# Shaping a nanobody against a Spirochaetota carrier domain

The starting design is a 125-residue nanobody set against a carrier domain-containing protein from Spirochaetota.

Target sequence: MANSDDLKKIIVDIVKDSDVTINTINDDTILIGEDGLFFDSIDVLELIVEIEKKYGIKIKDNHIINEKFNTFKSLDEFITENAKK

Starting nanobody: QVQLVESGGGLVQAGGSLRLSCAASGRTSSINIMGWFRQAPGKEREFVAAISWRGGRTYYADSVKGRFTISRDNAKNTVYLQMNSLKPEDTAVYYCAANTDIFGNIGVPSGVEYWGQGTQVTVSS

Computed backbone of the complex, before any changes:
């Protein structure tokens, strides 16, 4: 769980909802989609930009977003596997 | 299908202003986000700004924050880029971009679903 609190902080800052905190985000939290925290493509863009900046990852393929950004767990695992050093 | 047509490019002095337009046609009701990229000679196409369907939320590249404003006229299916305080380094072909998929990354060229043909902006010193 190398990225847990840092990644949750990024999500909290983008969502800007007082009911969403580091303590309310868990592995099963849905991020993108009808039931997700993010309803807006700008939120998705901001998330990608902040992840690329924080972890040194380049996310160019749309299939990565579709496959890995669905839940907090899937995103955290993707970042852990791909983060530089 | 969505088609995008840019207009409003031209030659302008440094410090000047220019407004670009991008008219969308076709299946425009499926558009989720629109934006602008630019490509200077010898460089890769780079993200400039985006505006969402929902509430007109916006995002800007750091290099243009405070100088450029993206906006939308829903009645005309048109997106605008107001460019103020222009610098010679803003010289580029400006491309309109649109995505219908929320999972698409509008922030990089490979994530863009629909492109316009581009309009030239030249900023003289």

Numbering runs sequentially along each chain, without an antibody scheme. All structures and binding outcomes here come from computation, and none is measured.

The nanobody's CDR1 and CDR2 meet the target's acidic Asp40 and the helix that follows, which also touches framework Phe47. CDR3 reaches the target's Ile32, Phe39 and the stretch from Ile59 to Asn66. Each variant is built on and compared with the reference, the best design so far.

## 1. N32H + Y59K + I106W

Binder Asn32 hydrogen-bonds to target Ser41, Tyr59 lies against target Ile42, Leu45, Glu46 and Val49, and Ile106 grazes target Leu45. What does replacing all three do?

Prediction: The variant scores below the reference and has no reliable pose. Losing the ring over a largely hydrophobic patch may contribute, but no mutation is isolated.

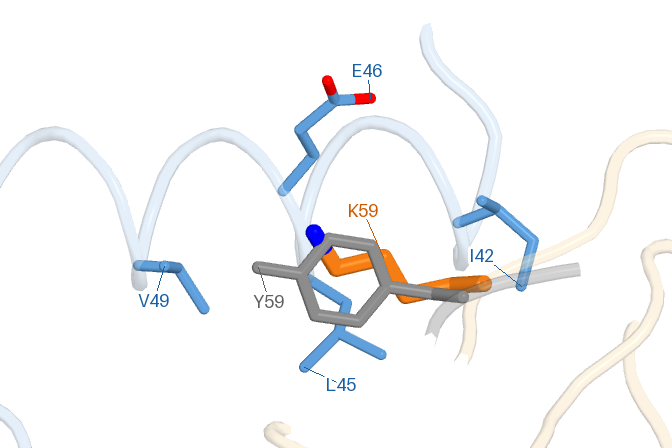
Y59K beside target Ile42, Leu45, Glu46 and Val49, with the old side chain gray, the new one orange and target residues blue. Each close-up shows one of several predicted models, with close polar atoms joined by dashes; the discussion ignores those that don't recur across predictions.

## 2. R57H + G104P

Binder Arg57 forms salt bridges with target Asp40 and Asp43 and touches Ile42, while Gly104 brushes target Asn62. How do histidine and proline fare?

Prediction: Predicted affinity falls, and the placement becomes uncertain. Mostly neutral histidine may pair poorly with the acids, or proline may strain CDR3.

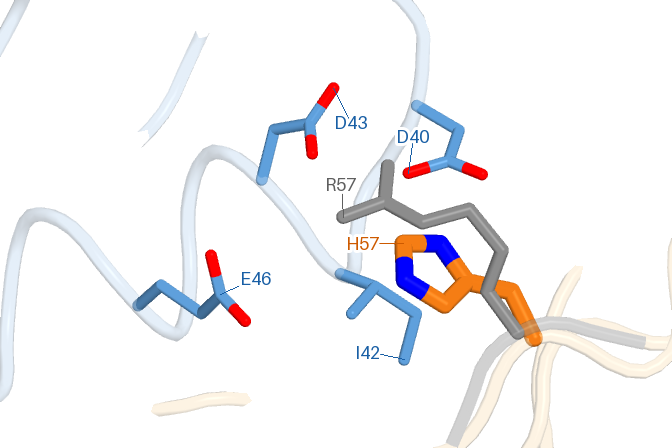
R57H with target Asp40, Ile42, Asp43 and Glu46.

## 3. S110G

Binder Ser110 hydrogen-bonds to the backbone of target Lys60. What happens without its side chain?

Prediction: Predicted binding is essentially unchanged, and the reference stays. Glycine only skims target Asn62, so the lost bond seems dispensable.

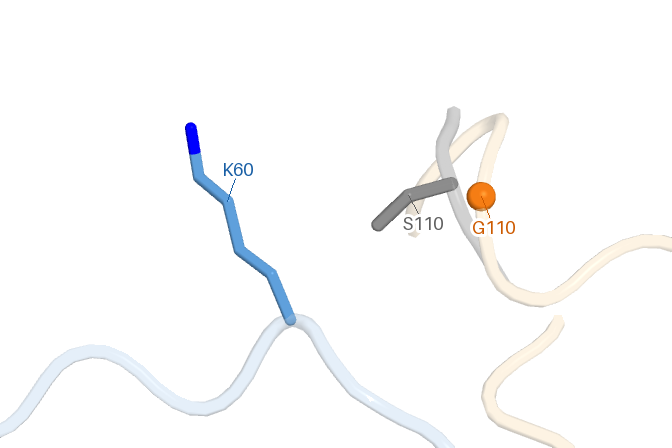
S110G near target Lys60.

## 4. G111S

The backbone of binder Gly111 hydrogen-bonds to target Asn62. What does adding a small side chain do?

Prediction: The mutation is predicted to diminish binding, and no dependable pose emerges. This position may need glycine's compactness or backbone freedom.

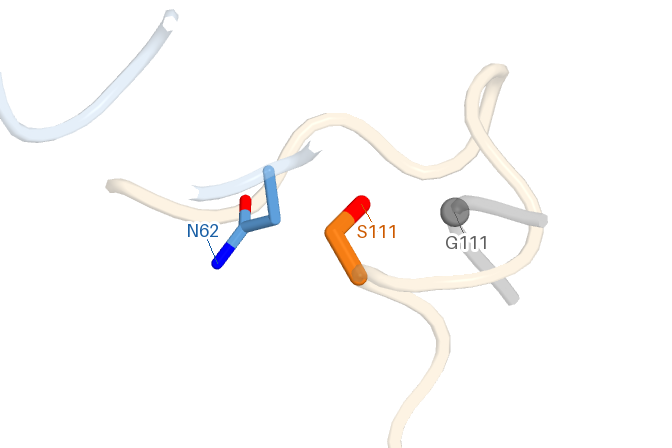
G111S near target Asn62.

## 5. Y59F

Binder Tyr59 covers target Ile42, Leu45, Glu46 and Val49. Does its hydroxyl matter?

Prediction: The variant scores about level with the reference and is not kept. Phenylalanine covers the same residues, suggesting that the ring does the work, although some CDR3 contacts shift.

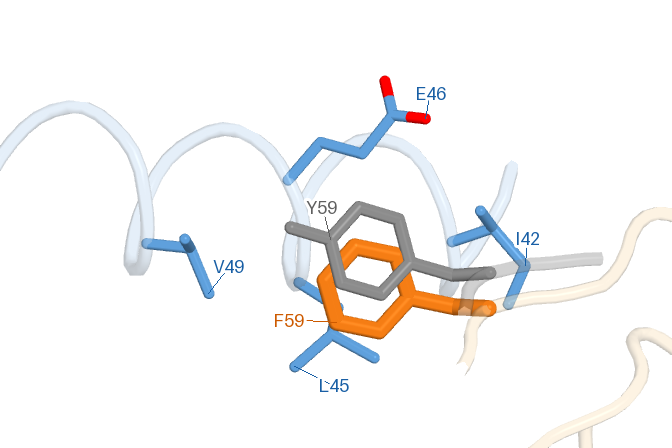
Y59F with target Ile42, Leu45, Glu46 and Val49.

## 6. G55M + G104A

Binder Gly55 has no stable contact, and Gly104 lightly touches target Asn62. What follows when both gain side chains?

Prediction: Predicted affinity rises sharply, making this the new reference. Met55 rests on target Asp40, Ala104 still brushes Asn62, and binder Asn105 gains target Ile65. Binder Asn32 loses its hydrogen bond, and Arg57 its salt bridge to Asp40. Added packing or a steadier CDR3 could outweigh those losses, but the credit cannot be divided.

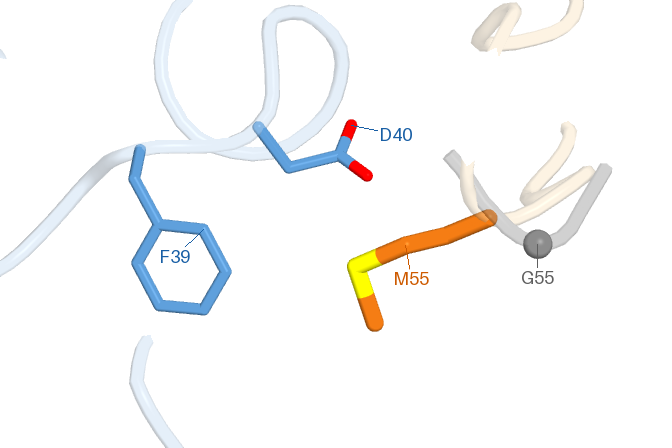
G55M beside target Phe39 and Asp40.

## 7. N32V + F103S + V108P

Binder Phe103 sits against target Ile32, Ile65 and Asn66. Asn32 now just grazes target Ser41, as Val108 does target Ile59 and Lys60. How does this trio of mutations fare?

Prediction: It is far inferior by the score, with no trustworthy pose. Removing the ring from two isoleucines is one plausible cause, and proline could also distort the loop.

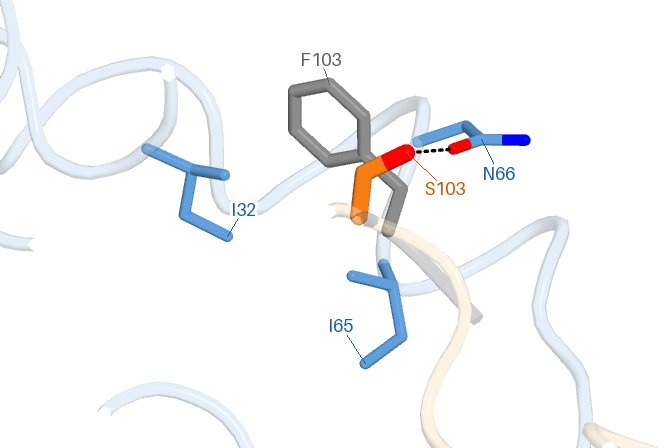
F103S with target Ile32, Ile65 and Asn66.

## 8. R57K

Binder Arg57 touches target Ile42 and pairs with Asp43. Does a different positive side chain change anything?

Prediction: Predicted binding is improved, and Lys57 enters the reference. It keeps the salt bridge and lies against target Asp40, Ile42 and Asp43. Its slimmer tip probably fits this acidic corner more snugly.

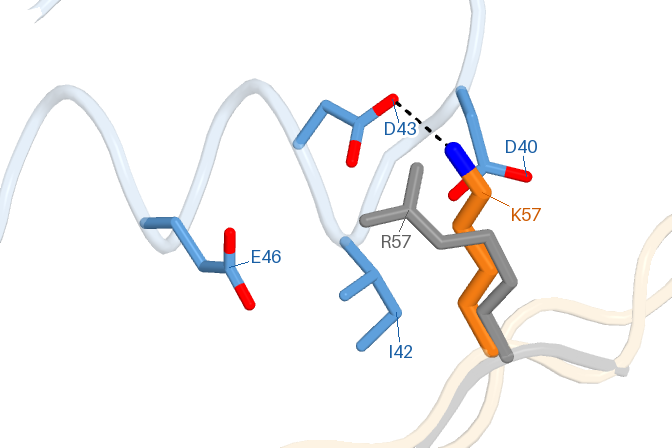
R57K among target Asp40, Ile42, Asp43 and Glu46.

## 9. Y59E + V108R

Binder Tyr59 spans the target helix from Ile42 to Val49, while Val108 skims target Ile59 and Lys60. What do charges do here?

Prediction: The pair scores below the reference. Arg108 gains a salt bridge to target Glu52 and leans on Lys60, but Glu59 packs only against target Leu45 and sits close to Glu46. Lost packing and repulsion likely outweigh the new bridge.

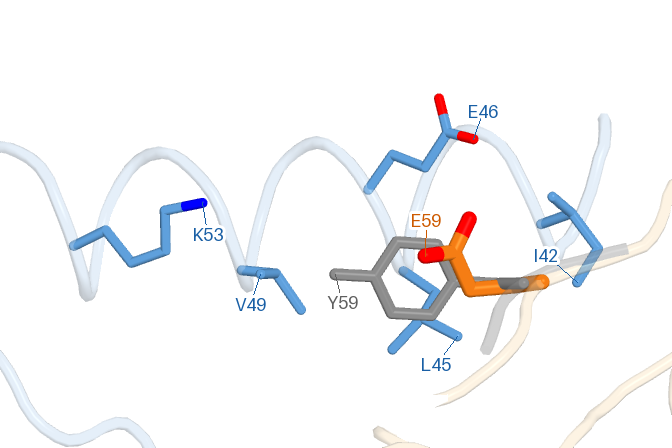
Y59E with target Ile42, Leu45, Glu46, Val49 and Lys53.

## 10. K57R + A104Y

Binder Lys57 pairs with target Asp43 and touches Asp40 and Ile42, while Ala104 brushes target Asn62. What comes of enlarging both?

Prediction: Predicted affinity falls steeply, even though Arg57 bridges target Asp40, Asp43 and Glu46 and Tyr104 rests on Asn62. Binder Asn105 loses its hydrogen bond to the backbone of target Ile59, and binder Tyr59 loses Val49. The extra bulk may unsettle neighboring contacts.

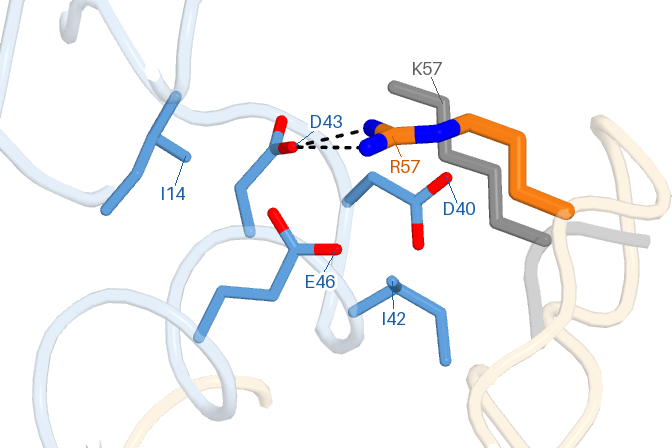
K57R with target Asp40, Ile42, Asp43 and Glu46.

## 11. I106Y

Binder Ile106 rests against target Leu45. How does an aromatic ring compare?

Prediction: Predicted binding is reduced. Tyr106 hardly reaches Leu45, binder Tyr59 loses target Val49, and Asn105 loses target Ile65. The ring seems too bulky to settle here.

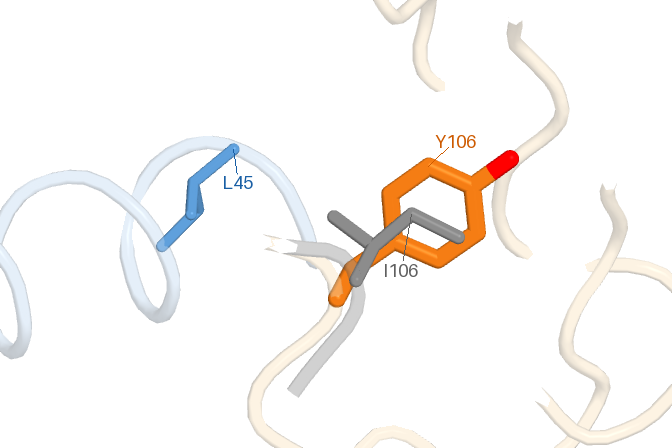
I106Y beside target Leu45.

## 12. I33V + R54G + F103H

Binder Ile33 touches target Ser41 and Ile42, Arg54 has no lasting contact, and Phe103 meets target Ile32, Ile65 and Asn66. What do smaller residues bring?

Prediction: The variant is superior by the score, and all three mutations carry forward. Val33 keeps only Ser41, Gly54 makes no steady contact, and His103 retains the phenylalanine's partners. Histidine may suit this partly polar patch, but the contacts do not explain the gain.

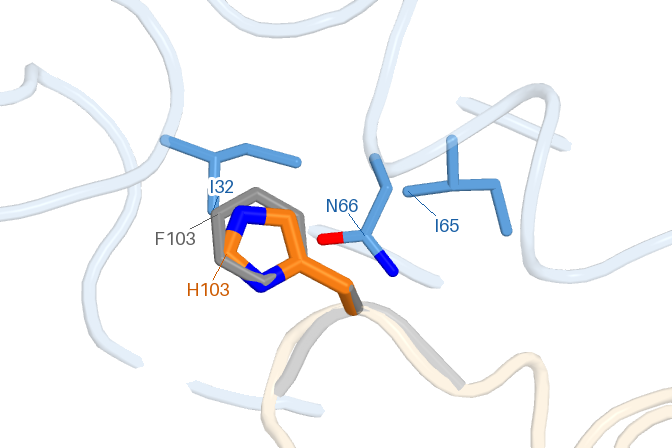
F103H with target Ile32, Ile65 and Asn66.

## 13. S52G

Binder Ser52 hydrogen-bonds to target Asp40 and touches Ile42. What is the effect of glycine?

Prediction: Predicted affinity falls. Gly52 scarcely reaches either residue, and binder Met55 also loses Asp40. The hydroxyl probably helps anchor CDR2 to that carboxylate.

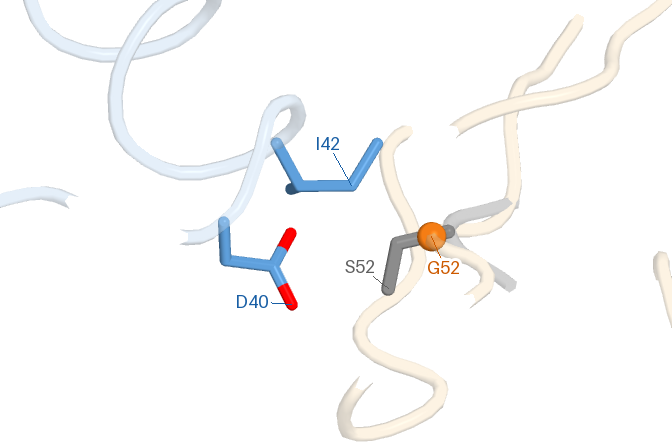
S52G near target Asp40 and Ile42.

## 14. N32H + Y59R + G111H

Binder Asn32 grazes target Ser41, Tyr59 covers the target helix, and Gly111 bonds through its backbone to target Asn62. How does this combination compare?

Prediction: It scores far below the reference and cannot be placed with confidence. Removing either the ring or the glycine could contribute, in line with earlier variants.

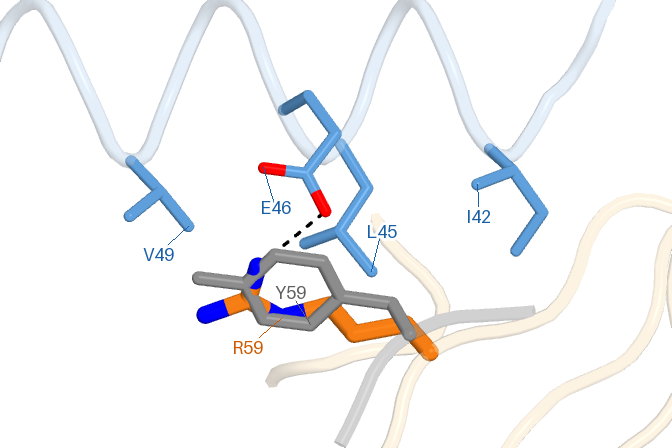
Y59R with target Ile42, Leu45, Glu46 and Val49.

## 15. A50Y + Y59G

Binder Ala50 only brushes target Ile42, while Tyr59 contacts target Ile42, Leu45, Glu46 and Val49. What if the tyrosine moves to position 50?

Prediction: The move is predicted to diminish binding greatly, leaving no reliable pose. Glycine presumably uncovers the hydrophobic patch, and Tyr50 may crowd the interface.

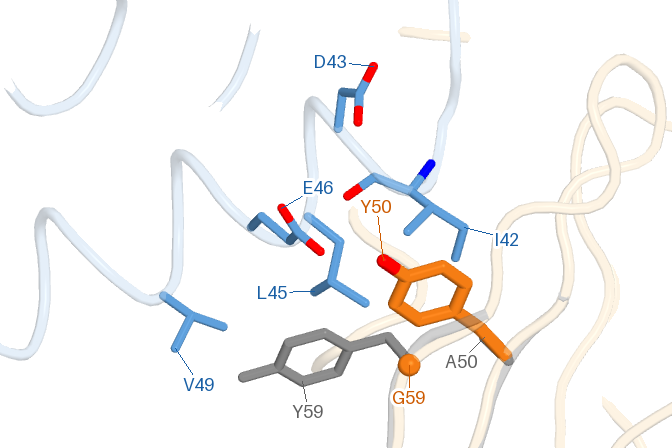
A50Y + Y59G laid onto the earlier design's pose, with target Ile42, Asp43, Leu45, Glu46 and Val49.

## 16. V33I + K57R + A104Y

Binder Val33 touches target Ser41, Lys57 lies against target Asp40, Ile42 and Asp43, and Ala104 skims target Asn62. What do larger residues do in this reference?

Prediction: Predicted binding is much reduced. Ile33 regains Ile42 and Arg57 still bridges Asp43, but Tyr104 hardly touches Asn62. Binder His103 and Asn105 lose target Ile65, and Asn105 its bond to target Ile59, suggesting a disturbed CDR3.

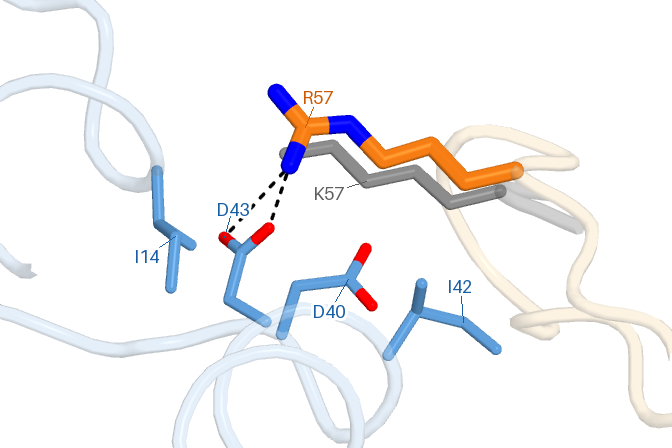
K57R with target Asp40, Ile42 and Asp43.

## 17. K57R + I106L

Binder Lys57 pairs with target Asp43, and Ile106 now only grazes target Leu45. How do two conservative swaps fare?

Prediction: They are far inferior by the score. Arg57 bridges target Asp43 and Glu46 and Leu106 still grazes Leu45, but binder Met55 loses target Asp40 and His103 loses target Ile65. This fits the earlier preference for lysine, though leucine may share responsibility.

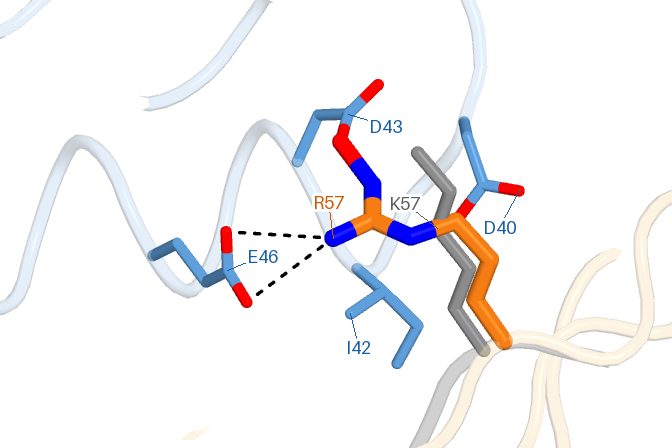
K57R with target Asp40, Ile42, Asp43 and Glu46.

## The resulting design and what the target favors

The best design is variant 12, carrying I33V + R54G + G55M + R57K + F103H + G104A. It scores far above the start, with a confidently modelled interface.

Final nanobody: QVQLVESGGGLVQAGGSLRLSCAASGRTSSINVMGWFRQAPGKEREFVAAISWGMGKTYYADSVKGRFTISRDNAKNTVYLQMNSLKPEDTAVYYCAANTDIHANIGVPSGVEYWGQGTQVTVSS

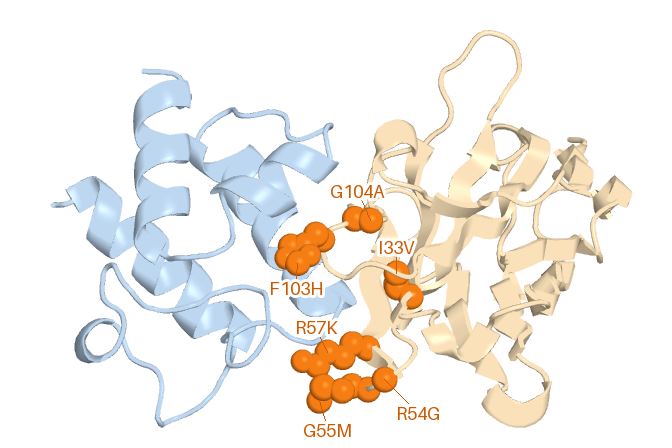
The final complex, with the target pale blue, the binder pale orange and side chains that differ from the start as orange spheres.

Around target Asp40 and Asp43, the predictions favor a hydrogen-bonding binder Ser52 and lysine over arginine at 57, with Met55 packing alongside. The hydrophobic helix face of target Ile42, Leu45 and Val49 suits tyrosine or phenylalanine at binder position 59, with Phe47 nearby.

In CDR3, the favored designs keep nonpolar Ile102 and a ring at 103 against target Ile32, a small residue at 104, and isoleucine at 106. Asn105 bonds to target Ile59 and Asn62, and Gly111 to Asn62, while the Ser110 side chain appears optional.

The predictions argue against glycine at binder position 52, a side chain at 111 and tyrosine at 106. From combined mutations only, they also disfavor charge or glycine at 59 and bulk at 104. Extra salt bridges do not rescue variants that lose the surrounding packing.